The target is cytidylate kinase from Nitrososphaerota.

Target sequence: MLRSVIISGPPAIGKTTIAKGLANELGLKYLSGGDVLKEMAKDQGFNTDRDDFWDTEAGMSFLNIRKRNPEFDKQVDERLKKIFLNDNVIITSYTLPWLVRDGVKIWLSGSQEASAKRMTIRDHISIESAIEIVKKRYEENKMLYKKLYGFNFGDDLSVFDTVIDTDGLGPDQVLEQAKKAVRNFYDSKTTSRS

Starting binder sequence: MSSREALELLREYFKELIEAIDRGDEEAARKYFRKLASVLSKDAFSGLSEEEKFGVGLLADYLADGEDIFRAQAKVFFQ

The predicted pose of the binder on its target:
């Protein structure tokens, strides 16, 4: 049975924090976007065994070969999809919930104001700047993914198994809801013999 | 501010941020992080190519979510 989990949501919603906590609680591997890119570099013969690979000449050379084309984004998503469907991993991804039919798909919902406040507290930037950055990035993601894949990012949530409203919740409360949703999903699938 | 001017400010501030991080200068790093945020918050980027907008987006992702891969990709873009 596939046990992989995707955590998705708007920019700055805290996806990574929840994904890492969930991986620890479930004993599954958390896979970052950087890890996926390292796997792609390995496929092309690069030695990626260093923790600081992206700061090495090899890592920069790989990124230079691949930078700034829309096909590269699709290649990253295709590689991520293969890992997700073949390994039991927990990932964060804006796009993959609309690109796969299997695994546990969780959307973290929340206001742009809550995301901006978290950025303000964490990074000591003005609330006005944080709001504009979050708003613009969310709109840019919607346009990009409609163009690349044809889905309505953030508006069409029908693909998700669970939507967690994070407004008014701390990270531990969000993690508890995510953990419960994943375990309920696992329990339902073990009886189906899929 | 023009899209070209905004992009050049991002390039300058990102370079300063990376140098501050590399030498362990926390105060300088916070300063240039805030300067990047100020430029990114402006409505100045409509005149850029799709590739340039992708590069600006990498900085926005780095500021929003903090992942090392966004920083690394931005370093390549802003060389």
């Amino acid at each position: 049975m596939l046990r992989s989990v995707i955590i998705s949501g708007p920019p700055a919603i805290g996806k990574t924090t929840i994904a890492k906590g969930l991986a620890n609680e479930l004993g599954l591997k958390y896979l970052s976007g950087g890890d996926v890119l390292k796997e792609m570099a390995k496929d092309q013969g690069f030695n990626t065994d260093r923790d600081d690979f992206w700061d090495t000449e090899a890592g920069m050379s790989f990124l230079n070969i691949r930078k700034r084309n829309p096909e590269f984004d699709k290649q990253v998503d295709e590689r991520l999809k293969k890992i997700f469907l073949n390994d039991n991993v927990i990932i964060t991804s804006y796009t993959l919930p609309w690109l796969v039919r299997d695994g546990v798909k969780i959307w973290l919902s929340g206001s742009q104001e809550a995301s901006a406040k978290r950025m303000t507290i964490r990074d000591h930037i003005s609330i006005e700047s944080a709001i504009e950055i979050v708003k613009k990035r969310y709109e840019e993601n919607k346009m990009l993914y409609k163009k690349l894949y044809g889905f309505n990012f953030g508006d069409d949530l029908s693909v998700f198994d669970t939507v967690i409203d994070t407004d008014g919740l701390g990270p531990d409360q969000v993690l508890e809801q995510a953990k419960k949703a994943v375990r309920n999903f696992y329990d339902s699938k073990t009886t189906s013999r899929s | 501010m023009s899209s070209r001017e905004a992009l050049e400010l991002l390039r300058e501030y990102f370079k300063e941020l990376i140098e501050a991080i590399d030498r362990g200068d926390e105060e300088a790093a916070r300063k240039y992080f805030r300067k990047l945020a100020s430029v990114l918050s402006k409505d100045a980027f409509s005149g850029l190519s799709e590739e340039e907008k992708f590069g600006v987006g990498l900085l926005a992702d780095y500021l929003a979510d903090g992942e090392d891969i966004f920083r690394a990709q931005a370093k390549v873009f802003f060389q």

Every structure and effect described here is computed rather than measured, and comes from a model's assessment of the predicted interface.

## Design 1: Glu51→Gln and Val76→Trp

In the starting binder, our first template, Glu51 rests against the target's Arg68, and Val76 nestles among its Met60, Leu63, Asn64 and Lys67. What happens with Glu51→Gln and Val76→Trp?

Predicted affinity decreases sharply, and the template stays. The binder cannot be placed with confidence. Tryptophan may be too bulky for the valine's niche, though the lost charge could also matter.

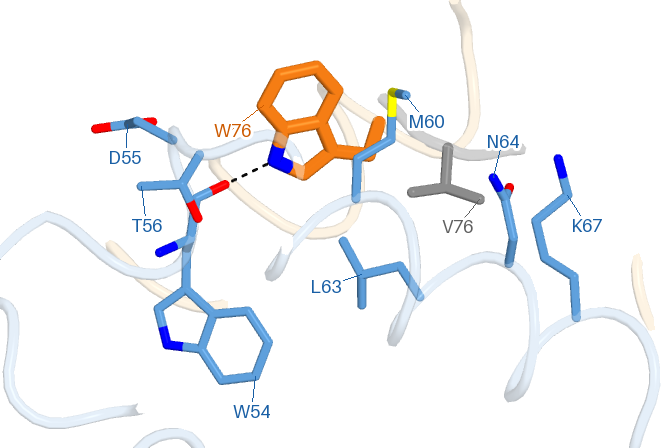
Val76→Trp near target Met60, Leu63, Asn64 and Lys67, with the old side chain gray, the new one orange and target residues blue. Throughout, dashed lines are the polar contacts of just the one model drawn; some don't hold up in repeat predictions, and the text doesn't count them.

## Design 2: Gln73→Met and Phe77→Ser

On the binder's fourth helix, Gln73 touches target Leu63, while Phe77 only grazes target Arg68. How do Gln73→Met and Phe77→Ser fare?

Predicted affinity is essentially unchanged, so we keep the template. The binder sits differently, and neither new residue makes a lasting contact. The contacts alone do not explain the tie.

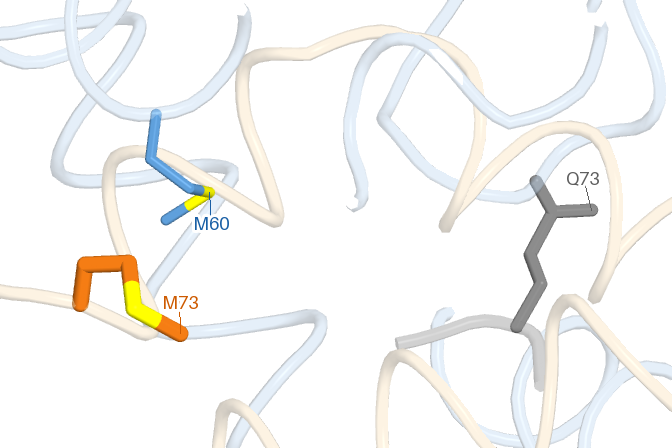
Gln73→Met near target Met60, with the old binder laid onto the new pose.

## Design 3: Val76→Lys

Return to binder Val76, surrounded by target Met60, Leu63, Asn64 and Lys67. What does Val76→Lys do by itself?

This design comes out far behind in the prediction and is set aside. No reliable pose emerges. A long, positive side chain probably suits neither the partly nonpolar niche nor the neighbouring target Lys67.

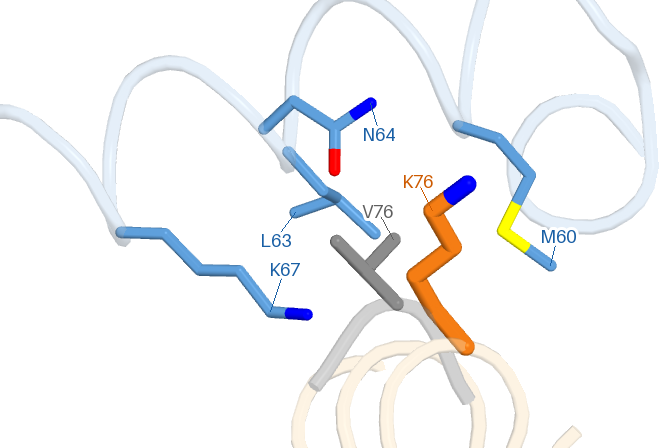
Val76→Lys among target Met60, Leu63, Asn64 and Lys67.

## Design 4: Ser41→Gln and Glu67→Asp

Ser41, on the binder's second helix, touches target Ser129 and Glu132 and has a backbone hydrogen bond to Lys136. In a binder loop, Glu67 hydrogen-bonds to target Thr16. What follows from Ser41→Gln and Glu67→Asp?

The predicted effect is strongly negative, and neither is kept. The binder's placement becomes uncertain. Glutamine might crowd its neighbours, or aspartate might fall short of Thr16.

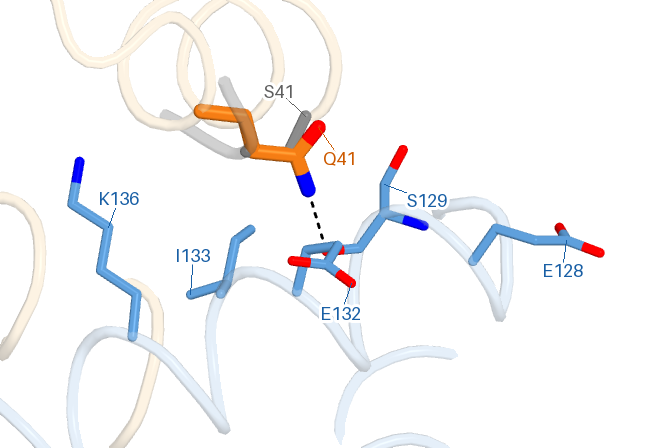
Ser41→Gln beside target Ser129, Glu132 and Lys136.

## Design 5: Asp68→Tyr

Asp68, on the binder's fourth helix, just brushes target Trp54. What would you expect of Asp68→Tyr?

The variant is a poorer predicted binder, so aspartate stays. Lacking a dependable structure, we can only suppose that the ring is hard to accommodate or that the charge is useful.

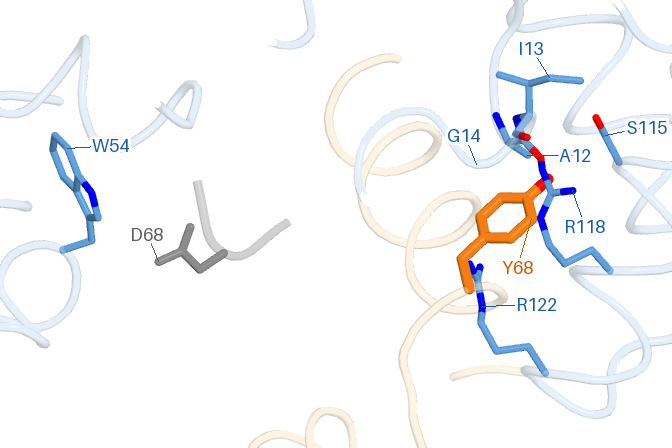
Asp68→Tyr near target Ala12, Trp54 and Arg122, with the variant laid onto the template's pose.

## Design 6: Arg34→Gln and Asp65→Glu

Arg34, on the binder's second helix, lies against target His124 and Ile125. Asp65, on its third, hydrogen-bonds to the target's Tyr94 and Ala12 backbone. Where do Arg34→Gln and Asp65→Glu lead?

Predicted affinity increases, and this becomes the template. Both positions retain their contacts, while Gln34 adds a hydrogen bond to the His124 backbone and Glu65 a salt bridge to target Lys15. Glutamate's extra carbon plausibly supplies the reach, but either mutation could account for the gain.

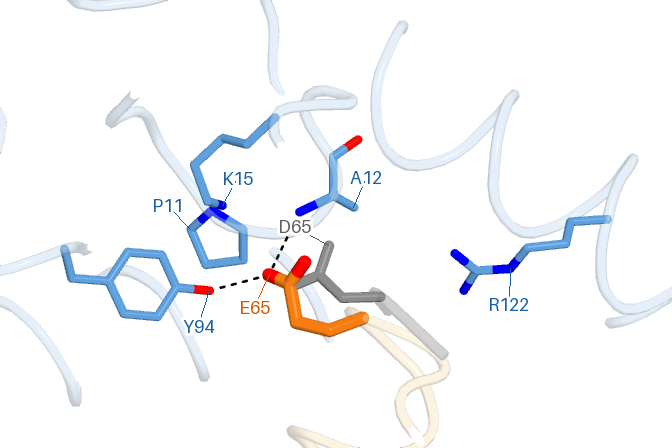
Asp65→Glu with target Ala12, Lys15 and Tyr94.

## Design 7: Arg30→Pro

Arg30, on the binder's second helix, leans on target His124. How does the design respond to Arg30→Pro?

The mutation is expected to reduce affinity greatly and is dropped. Pro30 still touches His124, but binder Phe33 loses target Ile125. Proline cannot donate a backbone hydrogen bond, so it probably distorts the helix.

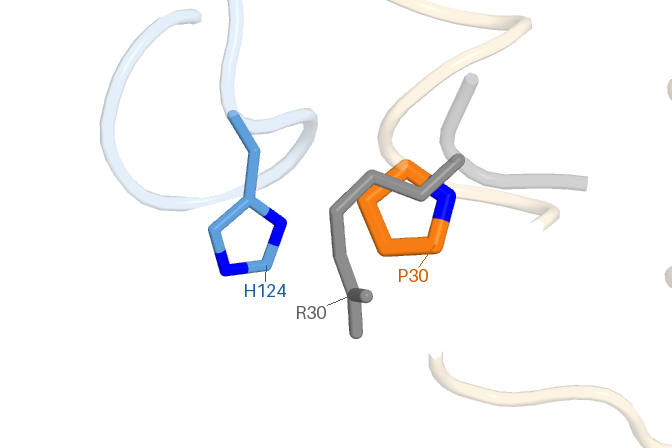
Arg30→Pro beside target His124.

## Design 8: Leu7→Ile and Phe54→Tyr

Leu7, on the binder's first helix, has no regular target partner, while Phe54, on its third, packs against target Arg66. Do Leu7→Ile and Phe54→Tyr help or hurt?

The pair comes out behind in the prediction, leaving the template as it is. Ile7 remains unengaged, and Tyr54 meets target Arg68 instead. The added hydroxyl may redirect the ring, although isoleucine could also disturb the binder's fold.

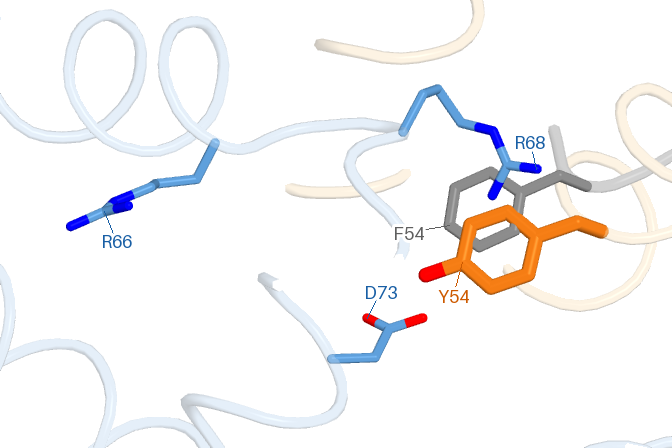
Phe54→Tyr near target Arg66, Arg68 and Asp73.

## Design 9: Gln34→Asn and Glu65→Phe

Binder Gln34 engages target His124 and Ile125, while binder Glu65 bonds with target Ala12, Lys15 and Tyr94. What comes of Gln34→Asn and Glu65→Phe?

We get a much poorer predicted binder and discard it. Its pose is unresolved. Phenylalanine cannot replace glutamate's salt bridge or hydrogen bonds, a likely cost to which the shorter asparagine may add.

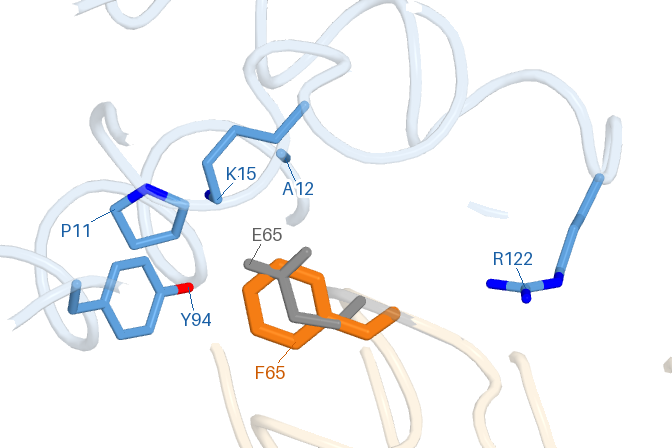
Glu65→Phe with target Ala12, Lys15 and Tyr94.

## Design 10: Phe54→Gln

The template's Phe54 still lies against target Arg66. What if Phe54→Gln is the only mutation?

The predicted effect is negative, so phenylalanine remains. Gln54 finds no consistent partner, suggesting that this position needs a nonpolar surface to lay against the arginine.

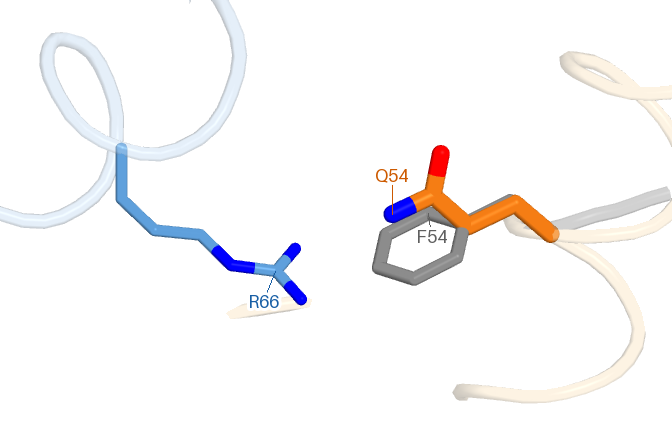
Phe54→Gln beside target Arg66.

## Design 11: Asp61→Gln and Leu63→Glu

On the binder's third helix, Asp61 forms a salt bridge with target Arg137, and Leu63 a backbone hydrogen bond with target Arg122. How do Asp61→Gln and Leu63→Glu compare?

Predicted affinity decreases steeply, and the template stands. No trustworthy arrangement is found. Neutral glutamine cannot form the salt bridge, and replacing leucine with a charge may unsettle the binder's own packing; either could be responsible.

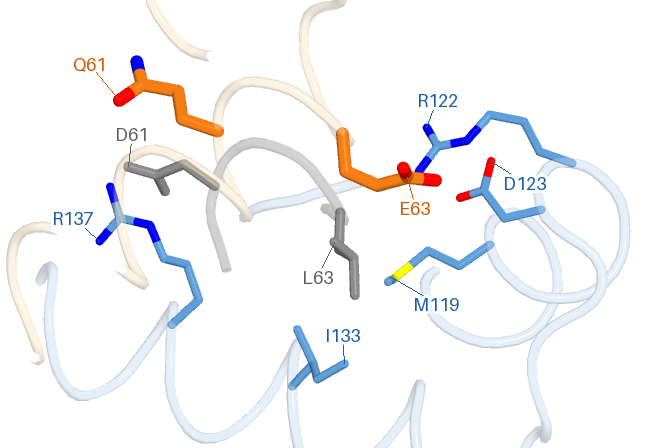
Asp61→Gln and Leu63→Glu near target Arg122 and Arg137, with the variant laid onto the template's pose.

## Design 12: Gln34→Ser and Leu58→Glu

Binder Gln34 contacts target His124 and Ile125, whereas Leu58, on the binder's third helix, has no stable target contact. What about Gln34→Ser with Leu58→Glu?

Together they are expected to reduce affinity substantially, and neither goes forward. The modelled complex is unreliable. Serine may be too short for His124, or Leu58 may be needed to support the fold.

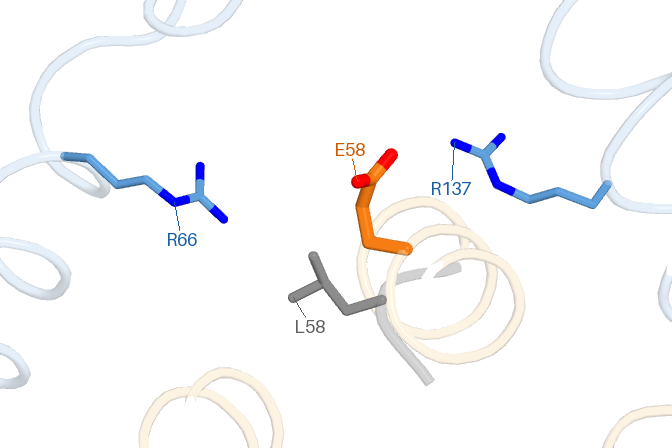
Leu58→Glu with target Arg66 and Arg137, the variant laid onto the template's pose.

## Design 13: Ala64→Glu

Ala64, on the binder's third helix, makes a backbone hydrogen bond to target Arg122. Which way does Ala64→Glu move the prediction?

Predicted affinity decreases, so alanine stays. Glu64 keeps that bond, touches target Met119 and forms a salt bridge with target Arg137, which binder Ala60 now also meets. However, binder Phe33 loses target Asp123 and Ile125, and binder Gln34 loses its hydrogen bond to His124. The local gains seem to be outweighed by losses along the second helix.

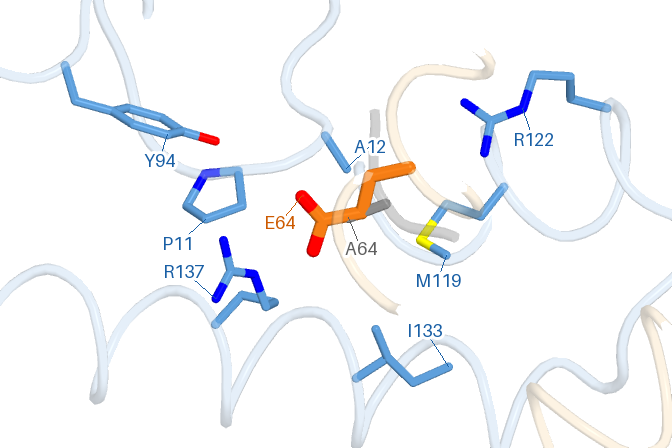
Ala64→Glu among target Met119, Arg122 and Arg137.

## Design 14: Ser2→Ala and Glu65→Asp

Ser2, near the binder's amino terminus, has no steady partner, while binder Glu65 links target Ala12, Lys15 and Tyr94. What do Ser2→Ala and Glu65→Asp bring?

This design comes out behind in the prediction and is not kept. Ala2 also lacks a partner, and Asp65 merely skims target Thr16. The shorter acid is the likelier cause, since it forms no salt bridge with Lys15 in the starting binder either.

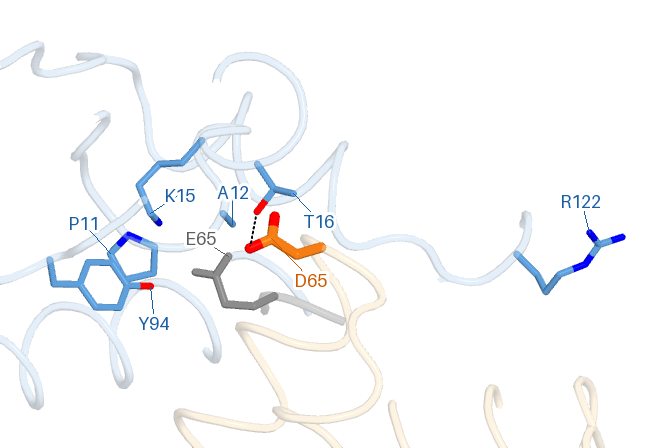
Glu65→Asp near target Ala12, Lys15, Thr16 and Tyr94.

## Design 15: Ala37→Thr

Ala37, on the binder's second helix, sits against target Ile125. How much difference does Ala37→Thr make?

The predicted effect is large and negative, so we retain alanine. The binder has no clear placement. Threonine's branched side chain may not fit here, and it is also less favourable in a helix.

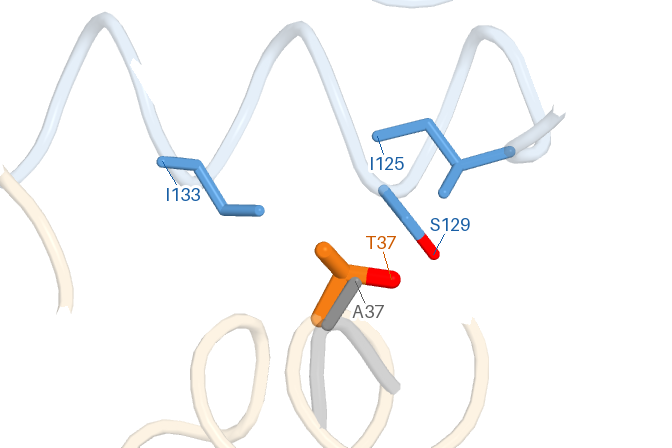
Ala37→Thr beside target Ile125, Ser129 and Ile133.

## Design 16: Ser38→Asp and Phe54→Ile

Ser38, on the binder's second helix, scarcely reaches target Ser129, and binder Phe54 rests on target Arg66. What is your guess for Ser38→Asp and Phe54→Ile?

The pair is expected to enhance affinity greatly and gives us a new template. Asp38 hydrogen-bonds to Ser129, and Ile54 preserves the Arg66 packing. Binder Gln73 gains a hydrogen bond to Arg66, binder Phe77 packs there too, and binder Glu51 forms a salt bridge with target Lys67, although binder Arg71 loses its bridge to target Asp55. The binder seems to settle more snugly, but neither mutation can take sole credit.

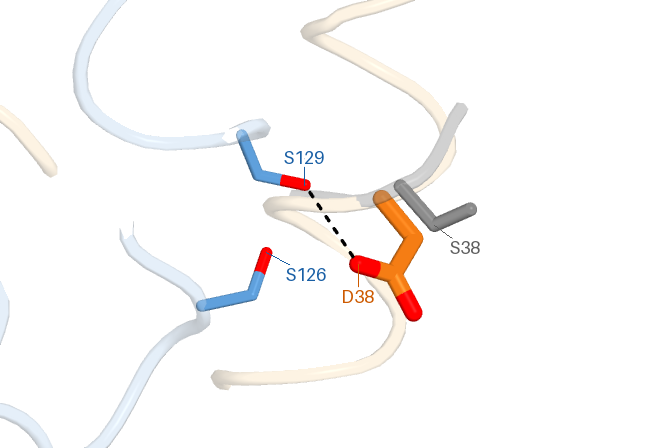
Ser38→Asp near target Ser126 and Ser129.

## Design 17: Phe33→Lys

Phe33, on the binder's second helix, touches target Asp123 and Ile125. What does Phe33→Lys do there?

It yields a better predicted binder and is kept. Lys33 packs against Asp123 and forms a salt bridge with it, so a complementary charge appears to suit this spot better than a ring. Elsewhere, binder Ser41 gains a hydrogen bond to target Ser129, and binder Glu51 and Ala60 gain packing on target Lys67 and Arg137, while binder Gln34 and Asp61 lose some packing.

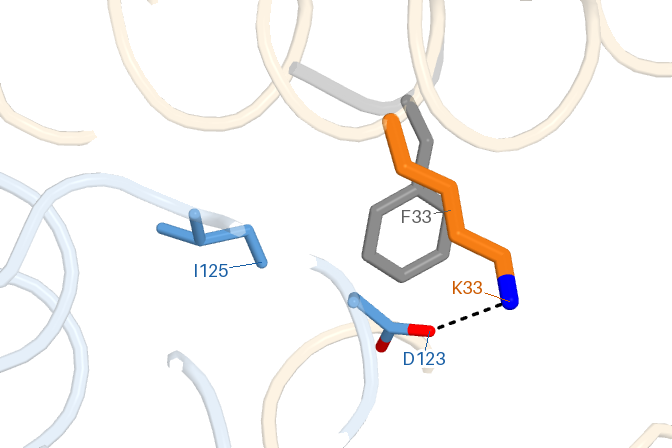
Phe33→Lys beside target Asp123 and Ile125.

## What the target wants

Design 17 is the best overall, far ahead of the starting binder in the prediction and with a confidently modelled interface. It carries Phe33→Lys, Arg34→Gln, Ser38→Asp, Phe54→Ile and Asp65→Glu.

Final binder sequence: MSSREALELLREYFKELIEAIDRGDEEAARKYKQKLADVLSKDAFSGLSEEEKIGVGLLADYLAEGEDIFRAQAKVFFQ

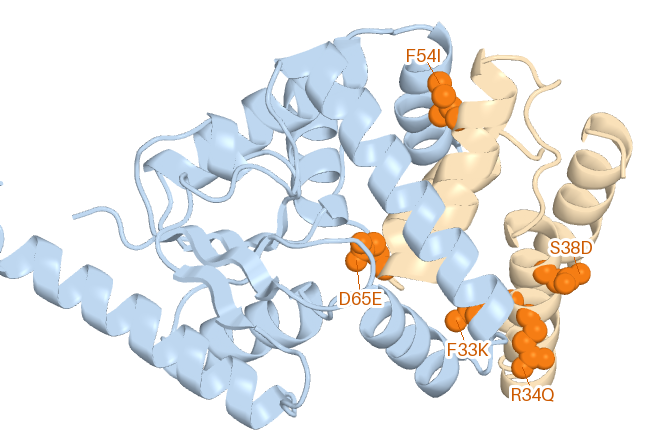
The final complex, with the target pale blue, the binder pale orange and side chains that differ from the start as orange spheres.

On the binder's second helix, the predictions favour a positive charge at 33 for target Asp123, a small residue at 37 against target Ile125, and hydrogen-bonding side chains at 34, 38 and 41 for target His124 and Ser129. Along the third helix and the following loop, they favour a nonpolar residue at 54 and acids at 51, 61, 65 and 67, facing target Lys67, Arg137, Lys15 and Thr16, with glutamate's length at 65. On the fourth helix, Ile69, Ala72 and compact Val76 cover the target's nonpolar surface around Leu37, Trp54, Met60 and Leu63. Several of these preferences rest only on paired mutations or modelled contacts.

The predictions disfavour proline at binder position 30, threonine at 37, glutamine at 54, tyrosine at 68 and lysine at 76. They also weigh against glutamate at 64, where a new salt bridge comes with lost contacts elsewhere.